# Nanobody substitutions against an Actinomycetes cupin

The target was a quercetin dioxygenase-like cupin family protein from Actinomycetes.

Target sequence: MTDRMSPLDLRTAVGELMARAAAAGGRASRVVHAAPDHGFTQLLLALVADRELSDHENPGEALLHILSGRVRLTAGVDEWELLADQHLVIPRRRHRLLALEDSTVLLTIVKGRS

Starting nanobody, numbered sequentially along the chain: QLQLVESGGGLVQAGGSLRLSCTASGSIKMGGWFRQGPGKEREFVAYIDLDTGRPYYADSVKGRFTISRDNAKNTLYLQMNSLKSEDTAVYYCAARSGDRSSGLFVWGKGTRVTVSS

Structure prediction before any mutation:
Amino acid sequence: MTDRMSPLDLRTAVGELMARAAAAGGRASRVVHAAPDHGFTQLLLALVADRELSDHENPGEALLHILSGRVRLTAGVDEWELLADQHLVIPRRRHRLLALEDSTVLLTIVKGRS
Amino acid sequence: QLQLVESGGGLVQAGGSLRLSCTASGSIKMGGWFRQGPGKEREFVAYIDLDTGRPYYADSVKGRFTISRDNAKNTLYLQMNSLKSEDTAVYYCAARSGDRSSGLFVWGKGTRVTVSS
Repeated sequence: MTDRMSPLDLRTAVGELMARAAAAGGRASRVVHAAPDHGFTQLLLALVADRELSDHENPGEALLHILSGRVRLTAGVDEWELLADQHLVIPRRRHRLLALEDSTVLLTIVKGRS
Repeated sequence: QLQLVESGGGLVQAGGSLRLSCTASGSIKMGGWFRQGPGKEREFVAYIDLDTGRPYYADSVKGRFTISRDNAKNTLYLQMNSLKSEDTAVYYCAARSGDRSSGLFVWGKGTRVTVSS
């Protein structure tokens, strides 16, 4: 890893991902980074408006960064409406993510023993 | 229901150029081009958001292909330059109707492009 790595242009990547989402099923994701043992996983997620992602609970800490669009995160009675360039530490409870517009997000999940 | 008709495919020599057209039966808000080569899965080529005008390209075609539009004719174009044998595929237009803020793309039937060496 001392070699030069090529940067990923997230603006370009999310455009392709949104086209893939619109072309098939309304959702698309792309792994940006994954560690096999410990560390973190990052993925890009594109949701066509009115599509949602339901999840049980994250296996660790999870961070949500909105790259474009507008989403609503719901956990129990709590909800957060998020716009581009907003960031949220996702509560460690069952939650769902609803796209209020065509939206792209960066999700970071730290998989650990906690 | 939105209908899409592709045209402009054909046989072209490597290094050559070709322009594909996709004419829609009504206005479109976003749309693009996908392709499927022999024995391969359909892959993304180019996409344009018609509200912002911003284009997006797959790495394999960046710098060689240009997506554009003519709103008056409800038409998307794909200008393909410096064609290579690996560009051989059926090219599909996919688009969302201009009167919808959401929803999946509808697909055209495709137009074949064959690049000979």

All structures and changes in binding described here were predicted by computation rather than measured.

## CDR3 and CDR2

The first step, S102W in the binder's CDR3, gave a far poorer predicted binder than the start. Serine had only grazed target V48 and A49, and with tryptophan the complex could not be modelled reliably. There may have been too little room for an indole ring beside this target loop.

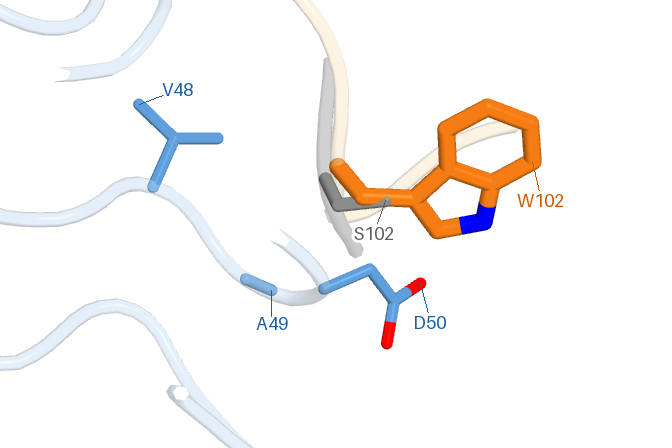
S102W is shown near target V48, A49 and D50, with the old side chain gray, the new one orange and the target residues blue. These views use one predicted model apiece and draw its polar contacts as dashes; the text goes by what most predictions agree on, which may be fewer bonds.

R54Y, in CDR2, left predicted affinity about the same, and the start remained the running best. The arginine had lain close to target R11, another positive charge, whereas tyrosine made no persistent contact. Removing that apparent repulsion brought no discernible benefit.

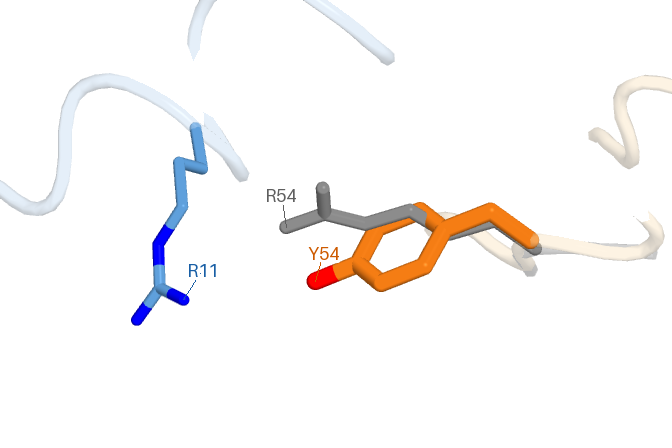
R54Y is shown with target R11.

S102N scored above the start and became the running best. Where serine had brushed target V48 and A49, the new residue formed a hydrogen bond through its backbone to target R51. Since the bond used the main chain, asparagine probably helped by favoring a suitable loop conformation.

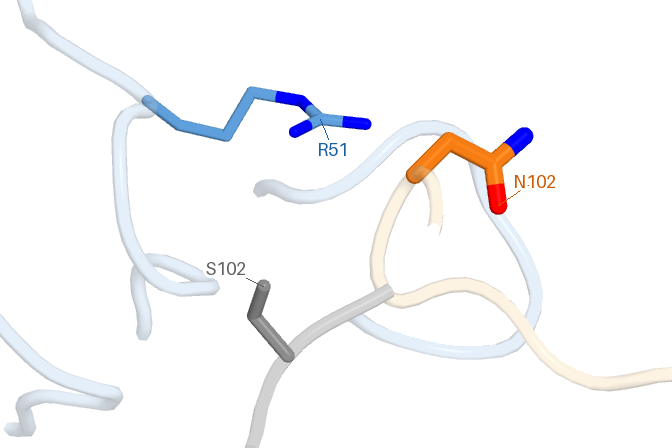
S102N is shown beside target R51, with the old binder laid onto the new pose.

Together, R54D and L104M were expected to reduce affinity relative to the N102 design. Aspartate removed the like-charge pairing with target R11, but also the packing that arginine made against it in this model. In CDR3, methionine kept leucine's contact with target A22 and exchanged G25 for A24 and G26, while the bond from binder N102 to target R51 disappeared. The loop may have shifted, though neither substitution could be blamed alone.

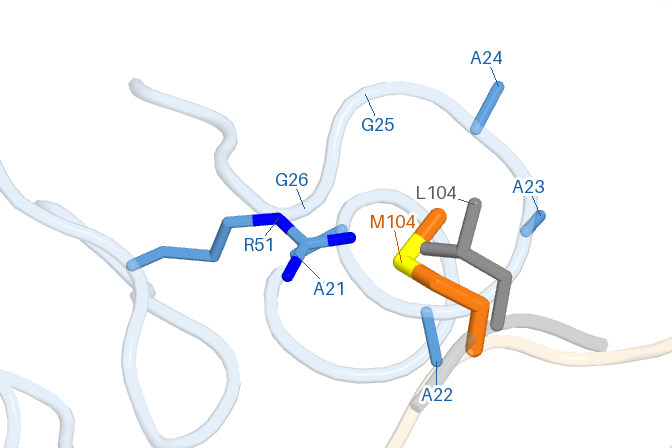
L104M is shown with target A21 through G26 and R51.

## The strands flanking CDR2

Y47Q, at the entrance to CDR2, scored below the running best. Tyrosine had rested against G15 and A19 on a target helix, and glutamine retained only A19. Glycine and alanine leave a helix surface shallow enough for a flat ring to cover, and in this setting the slimmer side chain apparently covered less of it.

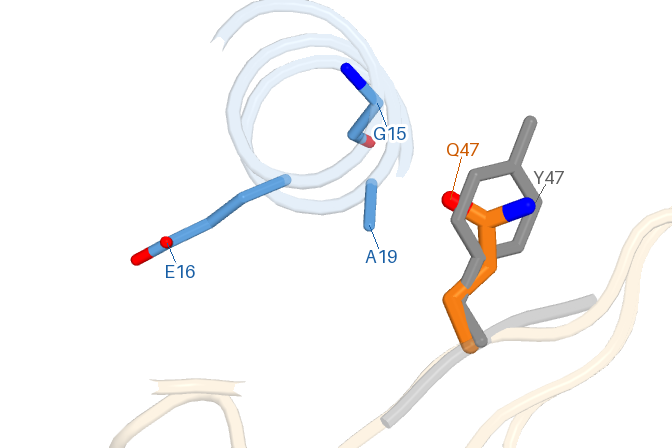
Y47Q is shown against target G15, E16 and A19.

Predicted affinity was far lower with Y56R, on the strand leaving CDR2. The tyrosine had lain over target G15, and the arginine variant found no convincing binding arrangement. A flexible, charged chain was probably a poor replacement for a ring against the backbone exposed at a glycine.

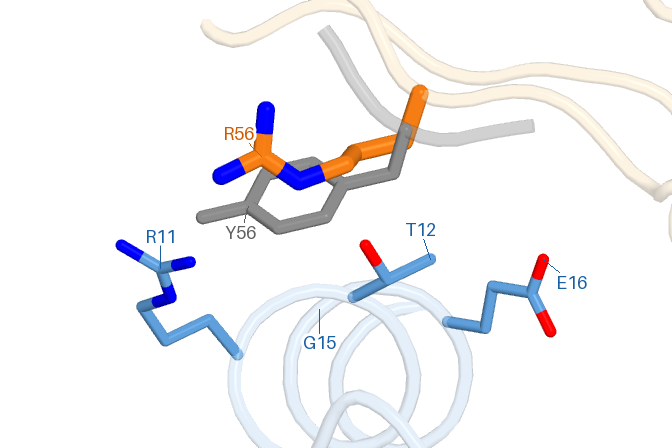
Y56R is shown with target R11, T12, G15 and E16.

The pair Y56K and L104W also scored far below the running best. It replaced both the tyrosine on target G15 and the leucine on target A22 and G25, leaving no dependable model of the complex. Loss of the ring at 56, added bulk at 104, or both could have been responsible.

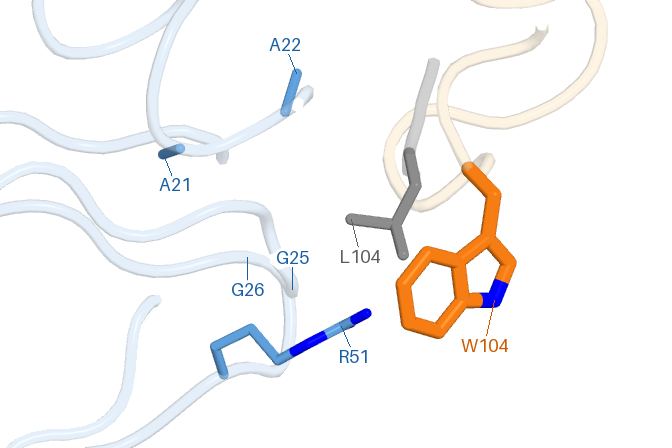
L104W is shown near target A21, A22, G25, G26 and R51, with the variant laid onto the earlier design's pose.

## Along the target helix and its adjoining loop

F105D, in CDR3, made a far poorer predicted binder. Phenylalanine had packed against target A19, A22 and A23, while its backbone hydrogen-bonded to that of A22. The aspartate variant could not be placed with confidence, plausibly because burying a carboxylate against alanine methyl groups strips away its water without supplying a polar partner.

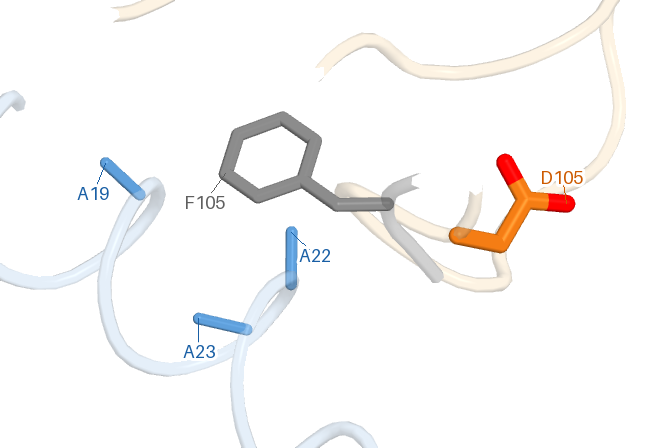
F105D is shown with target A19, A22 and A23, the variant superimposed on the earlier design's pose.

G103Y was expected to reduce affinity sharply. This CDR3 glycine had made only glancing contact with target V48, yet replacing it left the binding geometry unresolved. The loop may have needed either the empty space or the backbone angles that glycine allows.

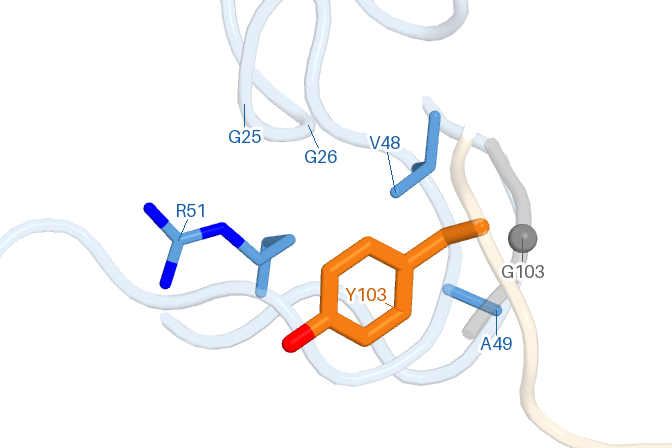
G103Y is shown among target G25, G26, V48, A49 and R51.

Combining L104N with F105Y gave a far lower predicted affinity. The original pair had covered target A19, A22, A23 and G25, and no reliable complex emerged for the variant. Both substitutions brought polar groups to a largely nonpolar patch, a likely cost that this step could not apportion between them.

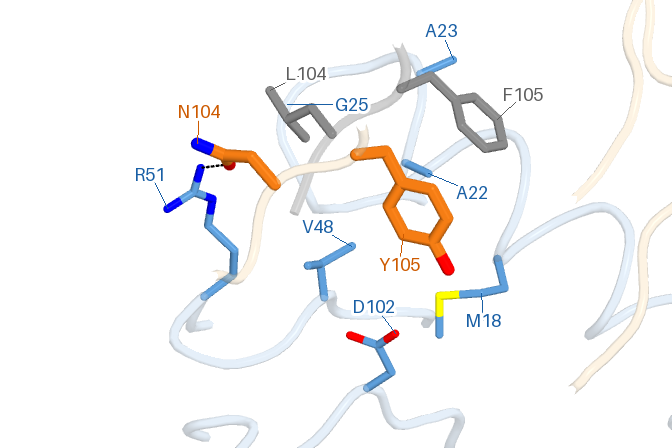
F105Y and L104N are shown with target M18, A22, A23, G25, V48, R51 and D102.

Y56N was a poorer predicted binder than the running best. Asparagine still touched target G15, as tyrosine had, but the distant bond between binder N102 and target R51 was lost. Taken with the arginine result, this suggested that the broad ring offered more than simply reaching G15, perhaps by steadying the binder's orientation.

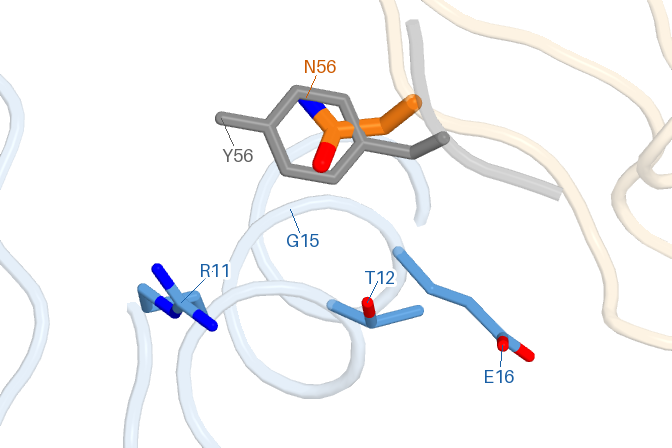
Y56N is shown beside target R11, T12, G15 and E16.

F105I scored far below the running best. With phenylalanine's ring gone from target A19, A22 and A23, the binder had no well-defined placement. Isoleucine is also hydrophobic, so the patch appeared to need a particular shape or reach that a shorter, beta-branched side chain lacked.

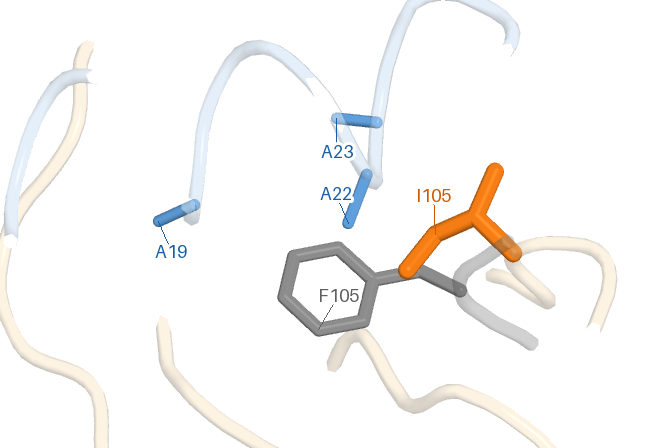
F105I is shown facing target A19, A22 and A23.

When N102Y accompanied F105I, predicted affinity was again far lower. The step replaced both the asparagine bonded to target R51 and the phenylalanine on the alanine patch, and yielded no trustworthy complex. Because F105I alone had already caused a large drop, little could be learned about tyrosine at binder position 102.

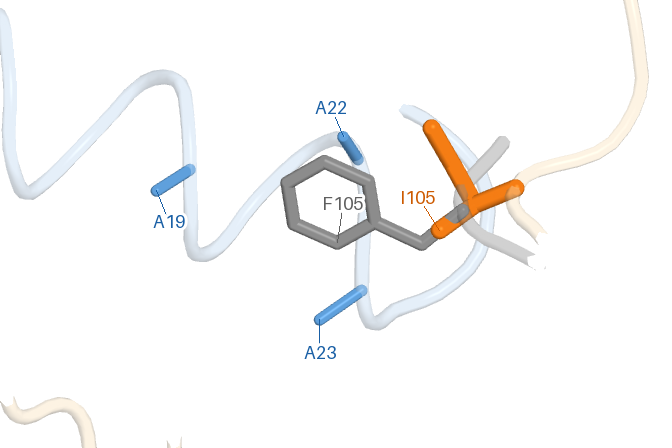
F105I is shown with target A19, A22 and A23, with this variant laid onto the earlier design's pose.

## CDR1 and the helix-facing surface

I28V, in CDR1, was expected to enhance affinity, and it joined N102 in the running best. Neither isoleucine nor valine made sustained contact with the target. Elsewhere, binder R54 gained a hydrogen bond to target T12, and binder R96 came to rest against target A22. Trimming one carbon may have let the loops settle differently, although the contacts did not reveal how.

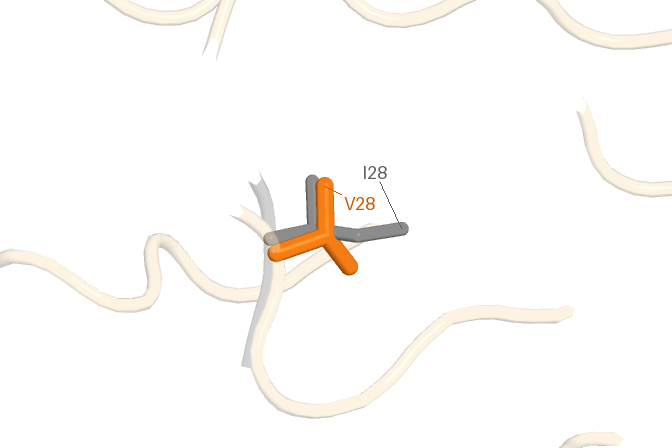
I28V is shown with no target residue close enough to be drawn.

Y47Q, now made in the V28 background, scored far below the running best. Here the tyrosine had hydrogen-bonded to the backbone of target G15 as well as covering G15 and A19, and the glutamine variant could not be positioned reliably. Tyrosine's extra bond may explain why the substitution cost more than before.

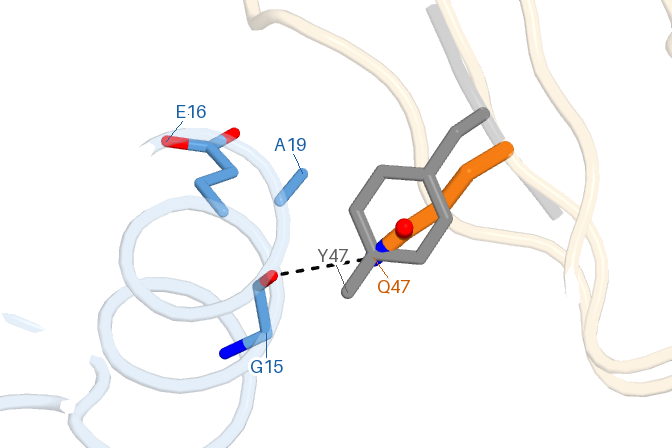
Y47Q is shown near target G15, E16 and A19.

L104T produced a far poorer predicted binder. Leucine had spanned target A22, G25 and V48, whereas threonine reached only G25. The bond from binder R54 to target T12 and the packing of binder R96 on target A22 also went. The shorter, more polar side chain seemed unable to fill the space between the helix end and the neighboring loops.

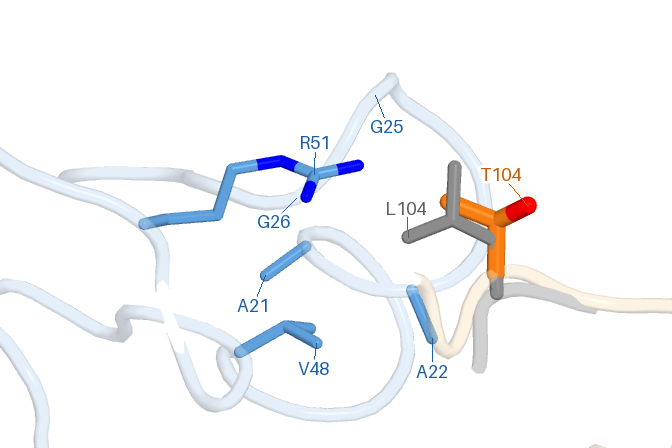
L104T is shown with target A21, A22, G25, G26, V48 and R51.

Y47Q together with G98A, in CDR3, scored above the running best, and both were carried forward. Glutamine reproduced tyrosine's hydrogen bond to the target G15 backbone and its packing on G15 and A19. Neither glycine nor alanine at 98 held a target contact, and the bond from binder R54 to target T12 was lost.

Since Y47Q alone had scored far lower in the same background, G98A accounted for the difference between those two variants. Alanine may have stiffened CDR3 in a way that let glutamine engage the helix. It was never tested alongside Y47, however, so whether glutamine contributed to the gain or was merely tolerated remained open.

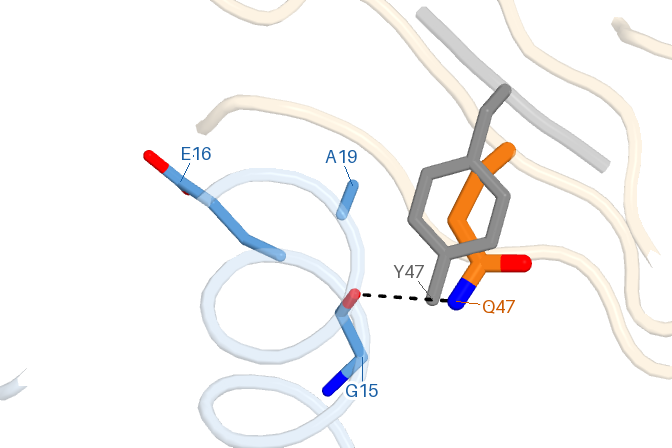
The Y47Q substitution of this pair is shown with target G15, E16 and A19.

With G31M, in CDR1, predicted affinity was essentially unchanged, and the running best kept its glycine. Neither residue engaged the target consistently, so the added side chain presumably lay where it neither helped nor obstructed.

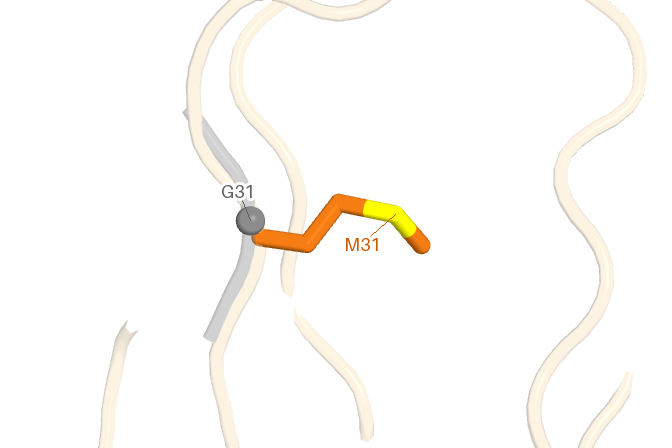
G31M is shown with no target residue near enough to appear.

## The whole interface

The best design carried I28V, Y47Q, G98A and S102N, and its predicted affinity was far higher than that of the start.

Final sequence: QLQLVESGGGLVQAGGSLRLSCTASGSVKMGGWFRQGPGKEREFVAQIDLDTGRPYYADSVKGRFTISRDNAKNTLYLQMNSLKSEDTAVYYCAARSADRSNGLFVWGKGTRVTVSS

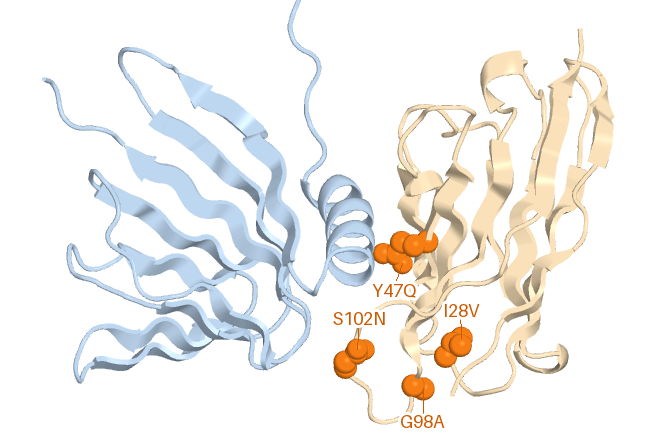
The whole final complex is shown with the target pale blue, the binder pale orange and the side chains that differ from the start as orange spheres.

The predictions favored a binder that covered the small residues of the target helix with broad, nonpolar side chains. Binder F105 lay over target A19, A22 and A23 and made a backbone hydrogen bond to A22, while binder L104 covered target A22 and G25. Binder M30, F34, F44 and W107 completed the packing between target E16 and A23, although none of them was varied. Binder Y56 lay on target T12 and G15.

Polar contacts surrounded this patch: a salt bridge from binder R96 to target D102, a backbone bond from binder N102 to target R51, and a bond from binder Q47 to the backbone of target G15. Binder R54 could remain near target R11, since neither variant that removed its positive charge scored higher.

For this site, the models preferred a binder with phenylalanine at 105, leucine at 104, tyrosine at 56, glycine at 103 and asparagine at 102, supported by valine at 28 away from the contact surface. Position 47 suited tyrosine, or glutamine provided that A98 was present. The predictions argued against large aromatics at 102 or 103, polar replacements at 104 or 105, and giving up the rings at 56 or 105, even for hydrophobic isoleucine in the latter case.